# Design review: a nanobody against a DUF465 protein

A valine at the very end of the target chain is the one residue of this site that lies outside a helix. The rest is a helical surface mixing alanines and larger aliphatic side chains with amides and charged groups, mostly acidic. The target is a DUF465 domain-containing protein from Rhizobiaceae.

Target sequence: MDLAKLRDNHQQKLNEYEHQLQHMEENETKHFRQEGGGPLADITEEIKAEYRRHIQTYAAIIAEIDAILGV

Starting nanobody: QVQLVESGGGSVQAGGSLRLSCAASGTTSNIYAMGWFRQAPGKEREGVAALKVRSGSTYYADSVKGRFTVSLDNAKNTVYLQMNSLKPEDTALYYCAAGPLIRLGGGTNEYTQYWGQGTQVTVSA

Structure prediction before any mutation:
């Protein structure tokens, strides 16, 4: 797989995570976790933080590929 | 842990020039691009100009091409925006941005950038 194709693949994944995060924010989507019959814990900000970390990782990979390609 | 500090904003009459500066400090190892965004009252923030740190490549919004120039002083970790032939529609709060990628297109994507506090540019008719 050439670097330009690899870049496109990572860009596509970046876009997908950005879309999911934007969707959560626009619809005020909430996520909960319950352990062993205890109270529901709101983990919405934890999930958003996870998505932001993925976006950061893909962005860094794309930036390195761009640097290698001279673009 | 990157801090961006803008300066150089002010008031100028149409046709005039201003030069904005943005100094970056802190851990800059993940900074591959630097650039400028702006937000006018009642409008969404829009990308203005950016450059890629390693290649020196520059890119601009259509509305500012030929009038604005972005440049970088690597020794000072400082990006500049030279604004010539200013128009009243250039009036906005101008923000410096830095990160692995900068996209000037509309809309959606500020999750990867560090941002400055902004510096005001006002262009009188």
């Amino acid at each position: 797989m050439d670097l330009a194709k690899l870049r496109d693949n990572h860009q596509q994944k970046l876009n997908e995570y950005e879309h999911q995060l934007q969707h959560m924010e626009e619809n005020e989507t909430k996520h909960f976790r319950q352990e062993g019959g205890g109270p529901l814990a709101d983990i919405t900000e934890e999930i958003k933080a996870e998505y932001r970390r993925h976006i950061q990782t893909y962005a860094a990979i794309i930036a390195e590929i761009d640097a290698i390609l001279g673009v | 842990q990157v801090q961006l500090v803008e300066s150089g904003g002010g008031s100028v009459q149409a046709g005039g020039s201003l030069r904005l500066s943005c100094a970056a400090s802190g851990t800059t190892s993940n900074i591959y691009a630097m650039g400028w965004f702006r937000q006018a009252p009642g409008k969404e923030r829009e990308g203005v100009a950016a450059l890629k740190v390693r290649s020196g490549s520059t890119y601009y919004a259509d509305s500012v091409k030929g009038r604005f120039t972005v440049s970088l002083d690597n020794a000072k970790n400082t990006v500049y925006l030279q604004m010539n032939s200013l128009k009243p529609e250039d009036t906005a709060l101008y923000y410096c941005a830095a990160g692995p990628l900068i996209r000037l297109g509309g809309g959606t994507n500020e999750y990867t950038q560090y941002w400055g506090q902004g510096t005001q540019v006002t262009v009188s008719a």

All structures, and all verdicts on whether binding rises, falls or holds, are computed rather than measured. Numbering is sequential along each chain and follows no antibody scheme. Substitutions are always in the binder, and each mutant is built on and compared with the template, the best design so far.

## 1. Y32F and K52L

In the starting binder, Y32 of CDR1 rests on target A63 and E64 and hydrogen-bonds to the latter. K52 of CDR2 forms a salt bridge with target D66 and touches target V71. Together, the substitutions decrease predicted affinity. The mutant cannot be placed reliably, but losing both a hydroxyl and a positive charge beside acidic residues is a plausible cause.

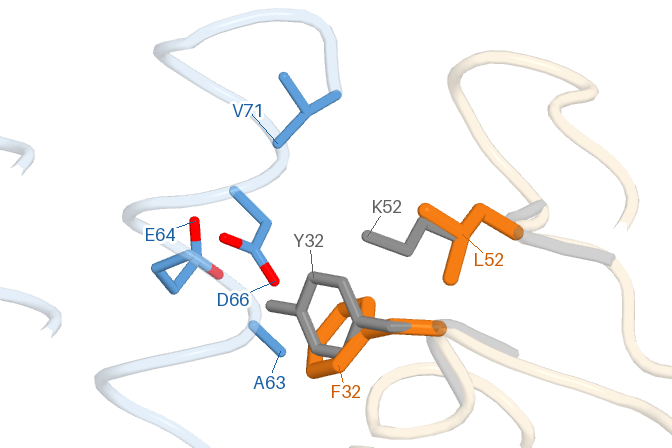
K52L and Y32F are laid onto the template's pose near target A63, E64, D66 and V71, with old side chains gray, new ones orange and target residues blue. Here and below, any dashes link polar atoms that lie close in one sampled model; some don't hold up in repeat predictions, and the text doesn't count them.

## 2. Y32T and N109E

Threonine replaces the ring lying against target A63 and E64, while N109 in CDR3 has no stable contact. This variant probably binds worse, by prediction. Its pose is uncertain; threonine may be too short to stand in for tyrosine, and an added carboxylate may suit this acidic site poorly.

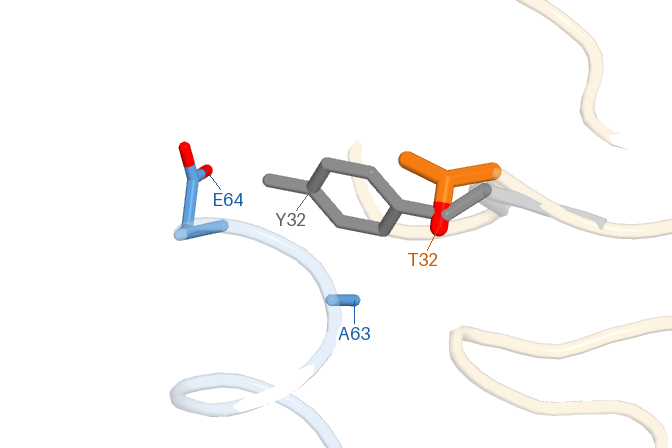
Y32T is overlaid on the template's pose beside target A63 and E64.

## 3. N30G, T108D and Y111L

N30 in CDR1 grazes target A60. In CDR3, T108 touches target Q22, and Y111 lies against target E18, L21 and I55 while hydrogen-bonding to target E25. The mutant is predicted to perform better than the template, and it takes over that role.

The G30 backbone hydrogen-bonds to target Q56, D108 has no lasting contact, and L111 settles against target L14 and E18. Glycine's flexibility may let the backbone approach, and leucine offers a nonpolar match for target L14, though neither can be credited alone.

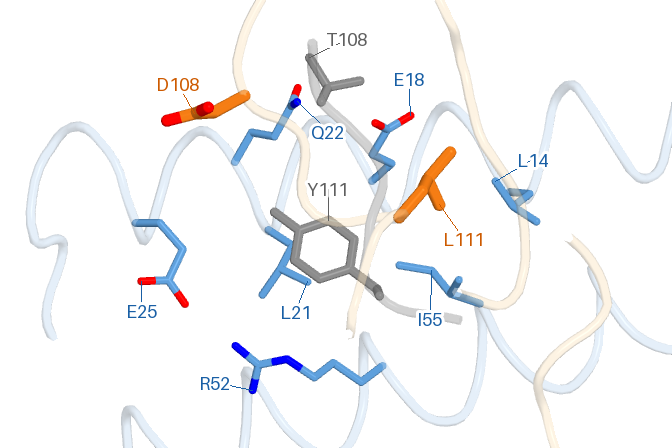
Y111L and T108D are shown with target L14, E18, L21, Q22, E25 and I55.

## 4. K52N, R54G and N109F

In the new template, K52 pairs with target D66 despite lying near the positive target R7. R54, also in CDR2, pairs with target E64, and N109 brushes target E18. With these substitutions, binding is expected to be far poorer. No dependable pose emerges, and removing both CDR2 salt bridges is a likely reason for the decline.

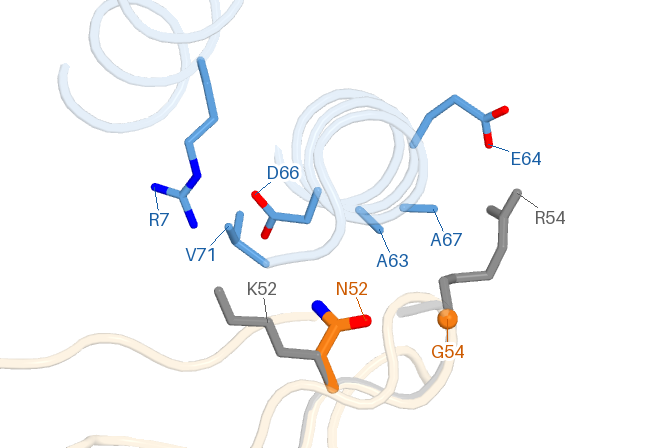
K52N and R54G are superimposed on the template's pose near target R7, E64 and D66.

## 5. K52F, R103N and N109S

K52 bridges to target D66. R103 in CDR3 hydrogen-bonds to target N15 and pairs with target E18, which N109 just reaches. The substitutions sharply decrease computed affinity. The new contacts are unknown, but two acidic target residues presumably lose their positive partners.

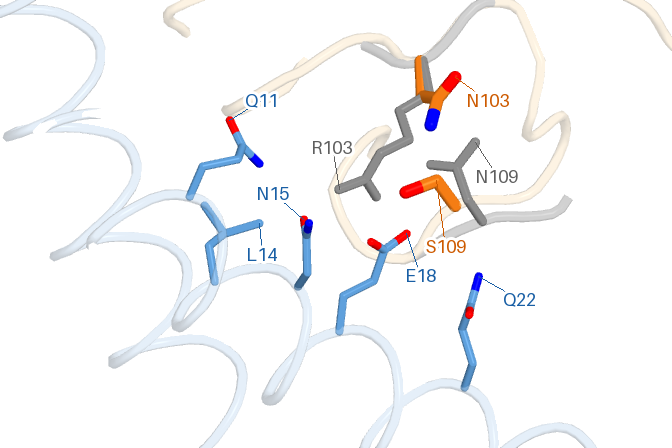
R103N and N109S are placed on the template's pose near target N15, E18 and Q22.

## 6. K52N and R103E

The same basic residues, partners of target D66 and E18, now change without N109. The variant is predicted to bind much worse. Its placement is unresolved, although a glutamate at 103 could repel target E18 as well as forfeit the salt bridge.

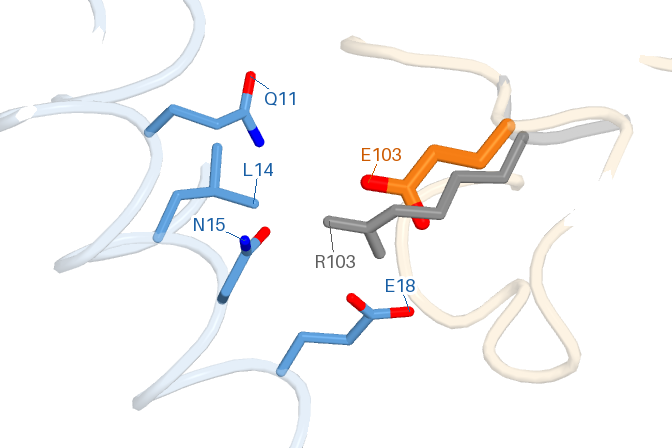
R103E is laid onto the template's pose by target Q11, L14, N15 and E18.

## 7. G30N and R54Y

G30, whose backbone bonds to target Q56, reverts to asparagine, and tyrosine replaces the arginine paired with target E64. In the model, this mutant performs far worse than the template. Its geometry is doubtful, but tyrosine cannot supply the charge, and asparagine may restrict the CDR1 backbone.

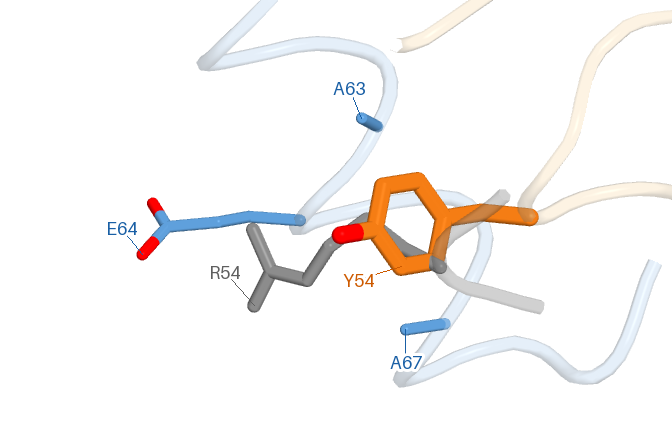
R54Y is shown with target A63, E64 and A67.

## 8. G30R, Y32F and R54K

G30 bonds to target Q56, Y32 now covers target A59, A60 and A63, and R54 pairs with target E64. If these substitutions are made, modelled binding is much poorer. No trustworthy pose explains why. Keeping a ring at 32 and a charge at 54 is insufficient here, though arginine at 30 could itself be responsible.

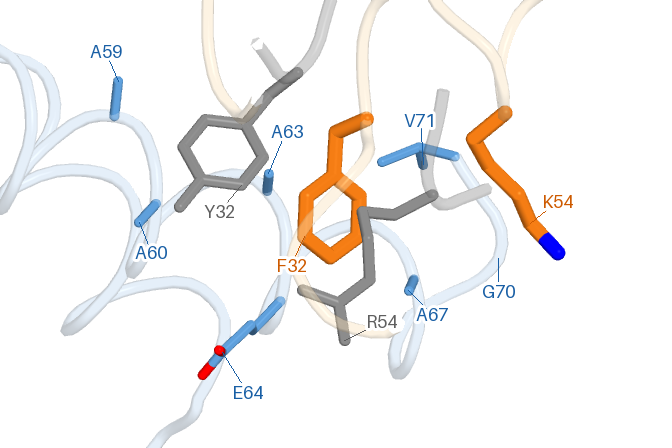
Y32F and R54K are shown near target A59, A60, A63 and E64.

## 9. K52Y, R54Y and N109D

Tyrosines replace the partners of target D66 and E64, and aspartate replaces the asparagine skimming target E18. The change lowers predicted affinity. The binder finds no settled position, and aromatic bulk seems a poor replacement for complementary charge.

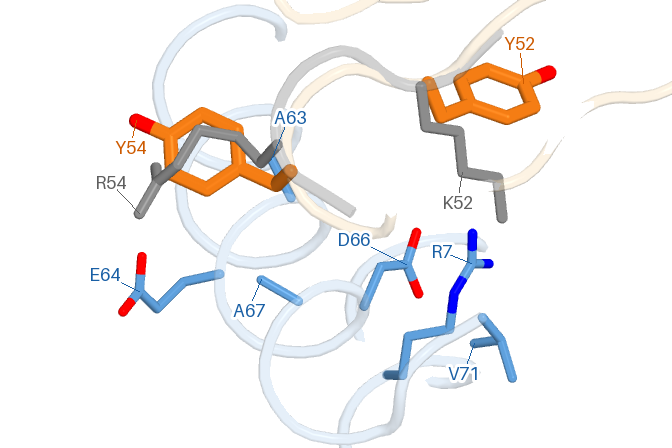
K52Y and R54Y are overlaid on the template's pose near target E64, D66 and V71.

## 10. P100H, L101I and N109Y

All three CDR3 residues make only light contact: P100 with target I55, Q56 and A59, L101 with target Q11, and N109 with target E18. The variant is expected to bind worse. Its contacts cannot be assigned, but proline may matter for holding the loop's shape.

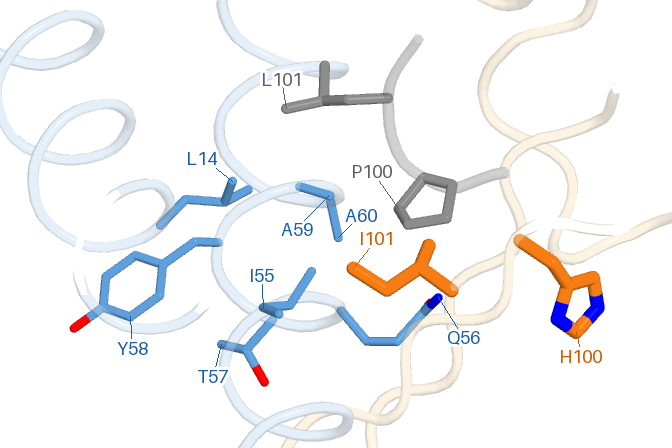
P100H and L101I are set on the template's pose near target L14, I55, Q56 and A59.

## 11. Y32I, R54M and L111Y

Y32 covers the target's alanine patch, R54 pairs with target E64, and L111 rests against target L14 and E18. This mutant is computed to perform far below the template. With no reliable structure, the lost ring, lost charge and larger residue at 111 all remain possible causes.

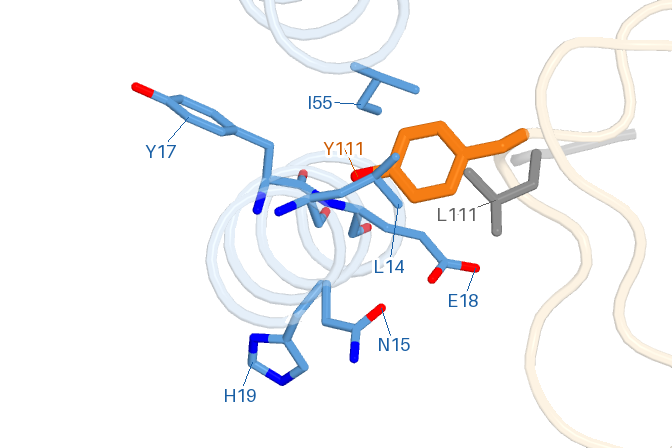
L111Y is laid onto the template's pose beside target L14, E18 and I55.

## 12. R54G and P100L

R54 bridges to target E64, and P100 lightly meets target I55, Q56 and A59. With both replaced, binding is predicted to be far poorer. The pose is uncertain; beyond removing a salt bridge, the substitutions could loosen both loops.

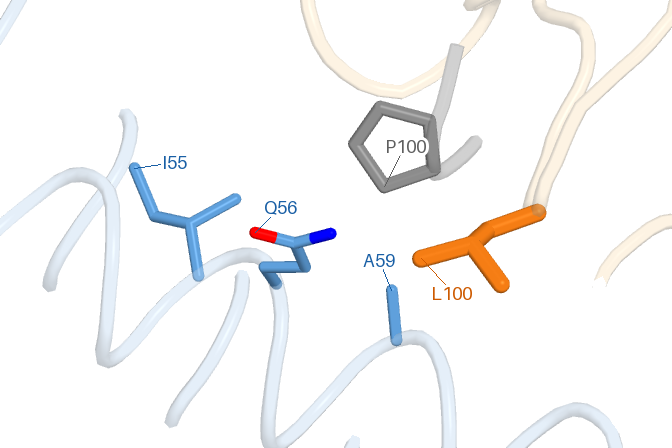
P100L is shown with target I55, Q56 and A59.

## 13. P100S, L101H and L111K

P100 grazes the helix around target Q56, L101 just reaches target Q11, and L111 leans on target L14 and E18. These substitutions greatly decrease modelled affinity. No clear arrangement results, but a more flexible, less hydrophobic CDR3 may be the cause.

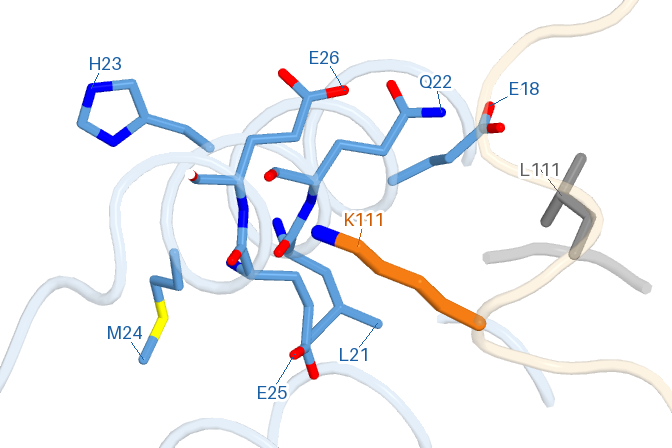
L111K is superimposed on the template's pose near target E18, L21, Q22 and E25.

## 14. G30Y and P100D

Both original residues meet target Q56, G30 through its backbone and P100 only lightly. The variant probably binds much worse, according to the model. Its contacts are undetermined, though the distinctive backbone preferences of glycine and proline may be hard to replace.

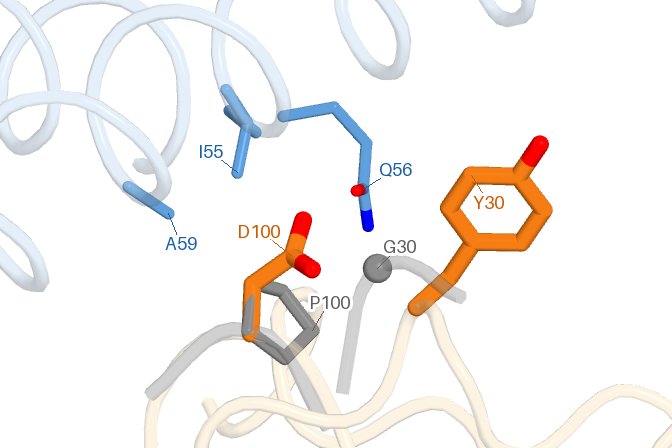
P100D and G30Y are placed on the template's pose by target I55, Q56 and A59.

## 15. K52N, S55N and D108H

K52 pairs with target D66, S55 in CDR2 hydrogen-bonds to the backbone of target V71, and D108 has no regular partner. The mutant's predicted performance is far worse than the template's. It cannot be positioned with confidence, and a disrupted hold on the target's C-terminal end is one plausible explanation.

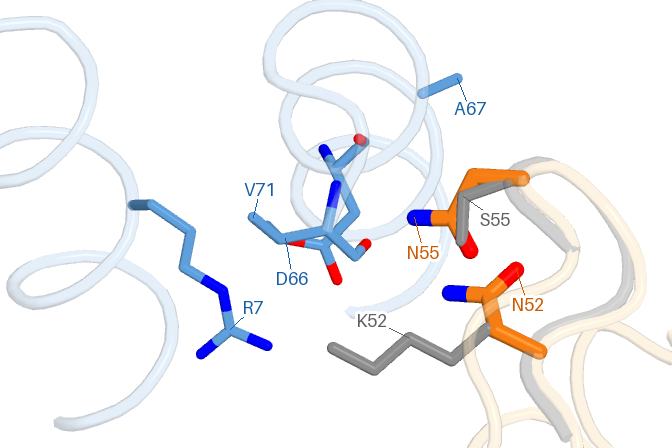
K52N and S55N are overlaid on the template's pose near target R7, D66, A67 and V71.

## 16. S57H and L101Q

S57 in CDR2 hydrogen-bonds to the backbone of target V71, and L101 makes glancing contact with target Q11. With these substitutions, binding is expected to be far better, and the mutant becomes the template.

H57 lies against target V71, while Q101 hydrogen-bonds to target Q11 and rests on target L14. The backbones of binder D108 and E110 also gain hydrogen bonds to target Q22 and E18, respectively. Glutamine seems suited to this mixed surface, with an amide for the polar partner and methylenes for the nonpolar one, but its contribution cannot be separated from histidine's.

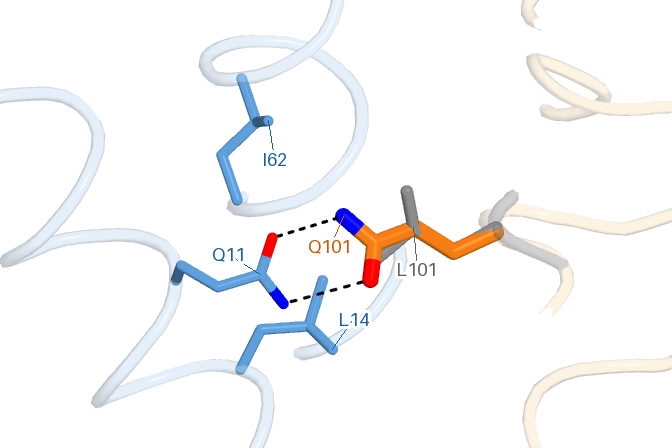
L101Q is shown with target Q11, L14 and I62.

## 17. H57F, P100G and E110D

H57 touches target V71, and P100 now sits against target I55. E110 bonds through its backbone to target E18 and contacts target L21 and Q22, close to the like-charged target E25. The substitutions decrease predicted affinity.

F57 keeps the valine contact, but G100 only brushes target A59. D110 retains target L21 and stays near target E25 while losing its other contacts. Binder K52 gains packing with target D66, and Q101 loses it with target L14. The losses cluster in CDR3, suggesting that the smaller residues there fit less well.

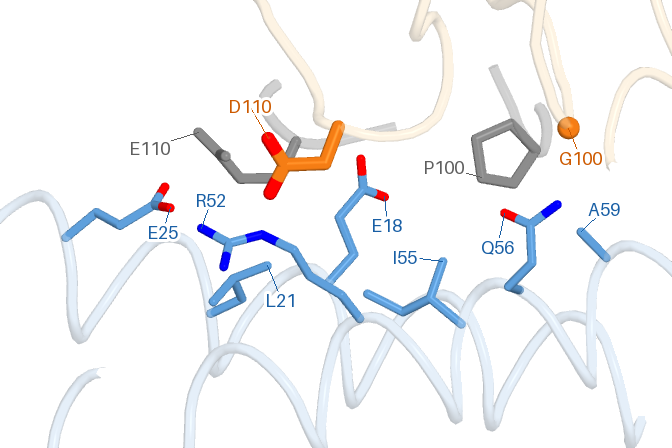
E110D and P100G are shown with target E18, L21, E25, I55 and A59.

## 18. G30Q, H57I and N109H

In this template G30 only grazes target Q56, H57 rests on target V71, and N109 skims target E18 and Q22. The variant is predicted to bind much worse.

I57 still meets the valine, Q30 brushes target A60, and H109 has no consistent partner. The binder shifts: Y32 trades target A59 for packing and a hydrogen bond with target E64, and R54 reaches target A67. Meanwhile S55 loses its bond to target V71, and P100 leaves target I55. The new contacts apparently fail to make up for those lost.

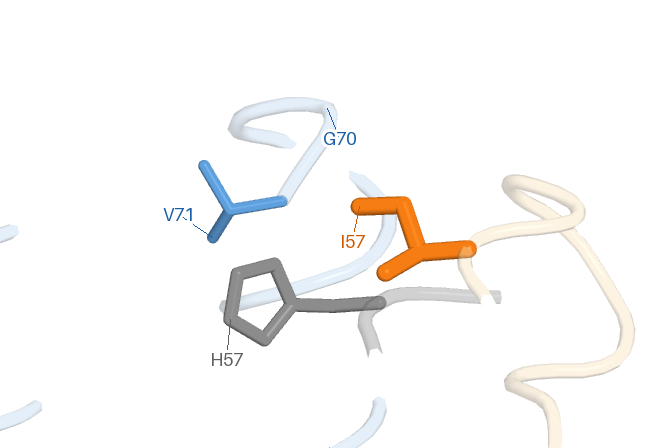
H57I is shown beside target G70 and V71.

## 19. S55L and L111Y

S55 bonds to the backbone of target V71, and L111 lies against target L14 and E18. In the model, the mutant performs worse than the template.

L55 contacts target A67 and G70. Y111 spreads over target L21, Q22, E25 and E26, with a backbone hydrogen bond to target R52. Binder R54 gains target A67, and D108 touches target E18 and bonds to target H19, but E110 loses its hold on target E18, L21 and Q22. Tyrosine may displace E110, and leucine lacks serine's hydrogen-bonding hydroxyl.

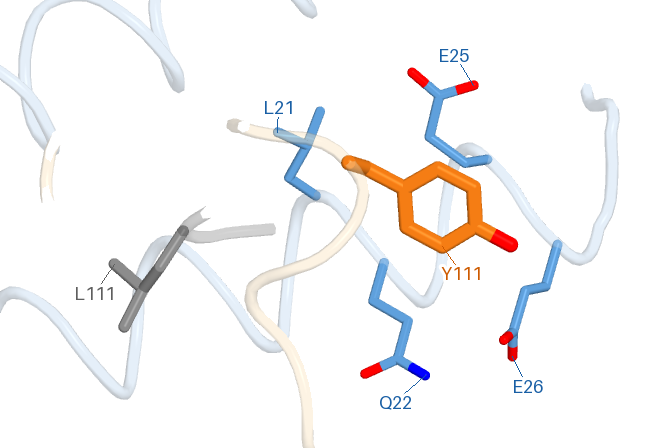
L111Y is shown near target L21, Q22, E25 and E26, with the template laid onto the new pose.

## The resulting design

The best design overall is mutant 16, carrying N30G, S57H, L101Q, T108D and Y111L. It is predicted to bind far better than the starting nanobody, with moderate confidence in the modelled interface.

Final sequence: QVQLVESGGGSVQAGGSLRLSCAASGTTSGIYAMGWFRQAPGKEREGVAALKVRSGHTYYADSVKGRFTVSLDNAKNTVYLQMNSLKPEDTALYYCAAGPQIRLGGGDNELTQYWGQGTQVTVSA

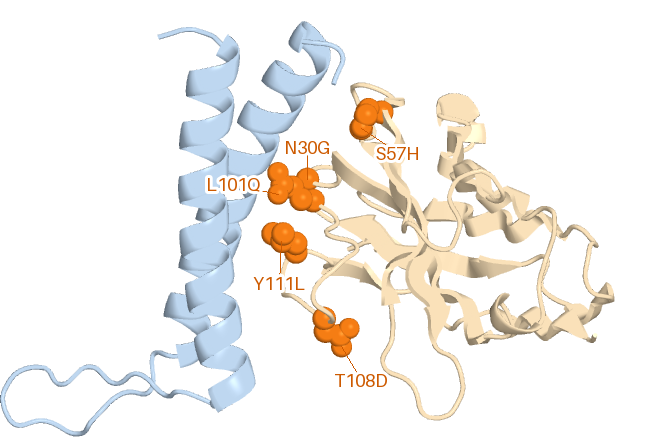
The final complex is shown with the target pale blue, the binder pale orange and side chains that differ from the start as orange spheres.

## What this target wants from a binder

The predictions favor basic side chains opposite the acidic residues: binder K52 at target D66, R54 at target E64, and R103 at target E18. They favor tyrosine at binder position 32 over the alanine patch, with glycine at 30 and proline at 100, probably for loop shape. At the target's terminal valine, binder S55 supplies a hydrogen bond and H57 supplies packing.

In CDR3, the favored combination is an amide at 101 for target Q11, leucine at 111 for target L14, and glutamate at 110 along target L21 and Q22. Binder Q113 adds a hydrogen bond to target Q56, though no mutant tests it.

The predictions argue against neutralizing or reversing the basic residues, replacing Y32 or P100, and restoring tyrosine at 111, even where it makes new contacts. Every mutant combines substitutions, so each of these single-position preferences remains an inference.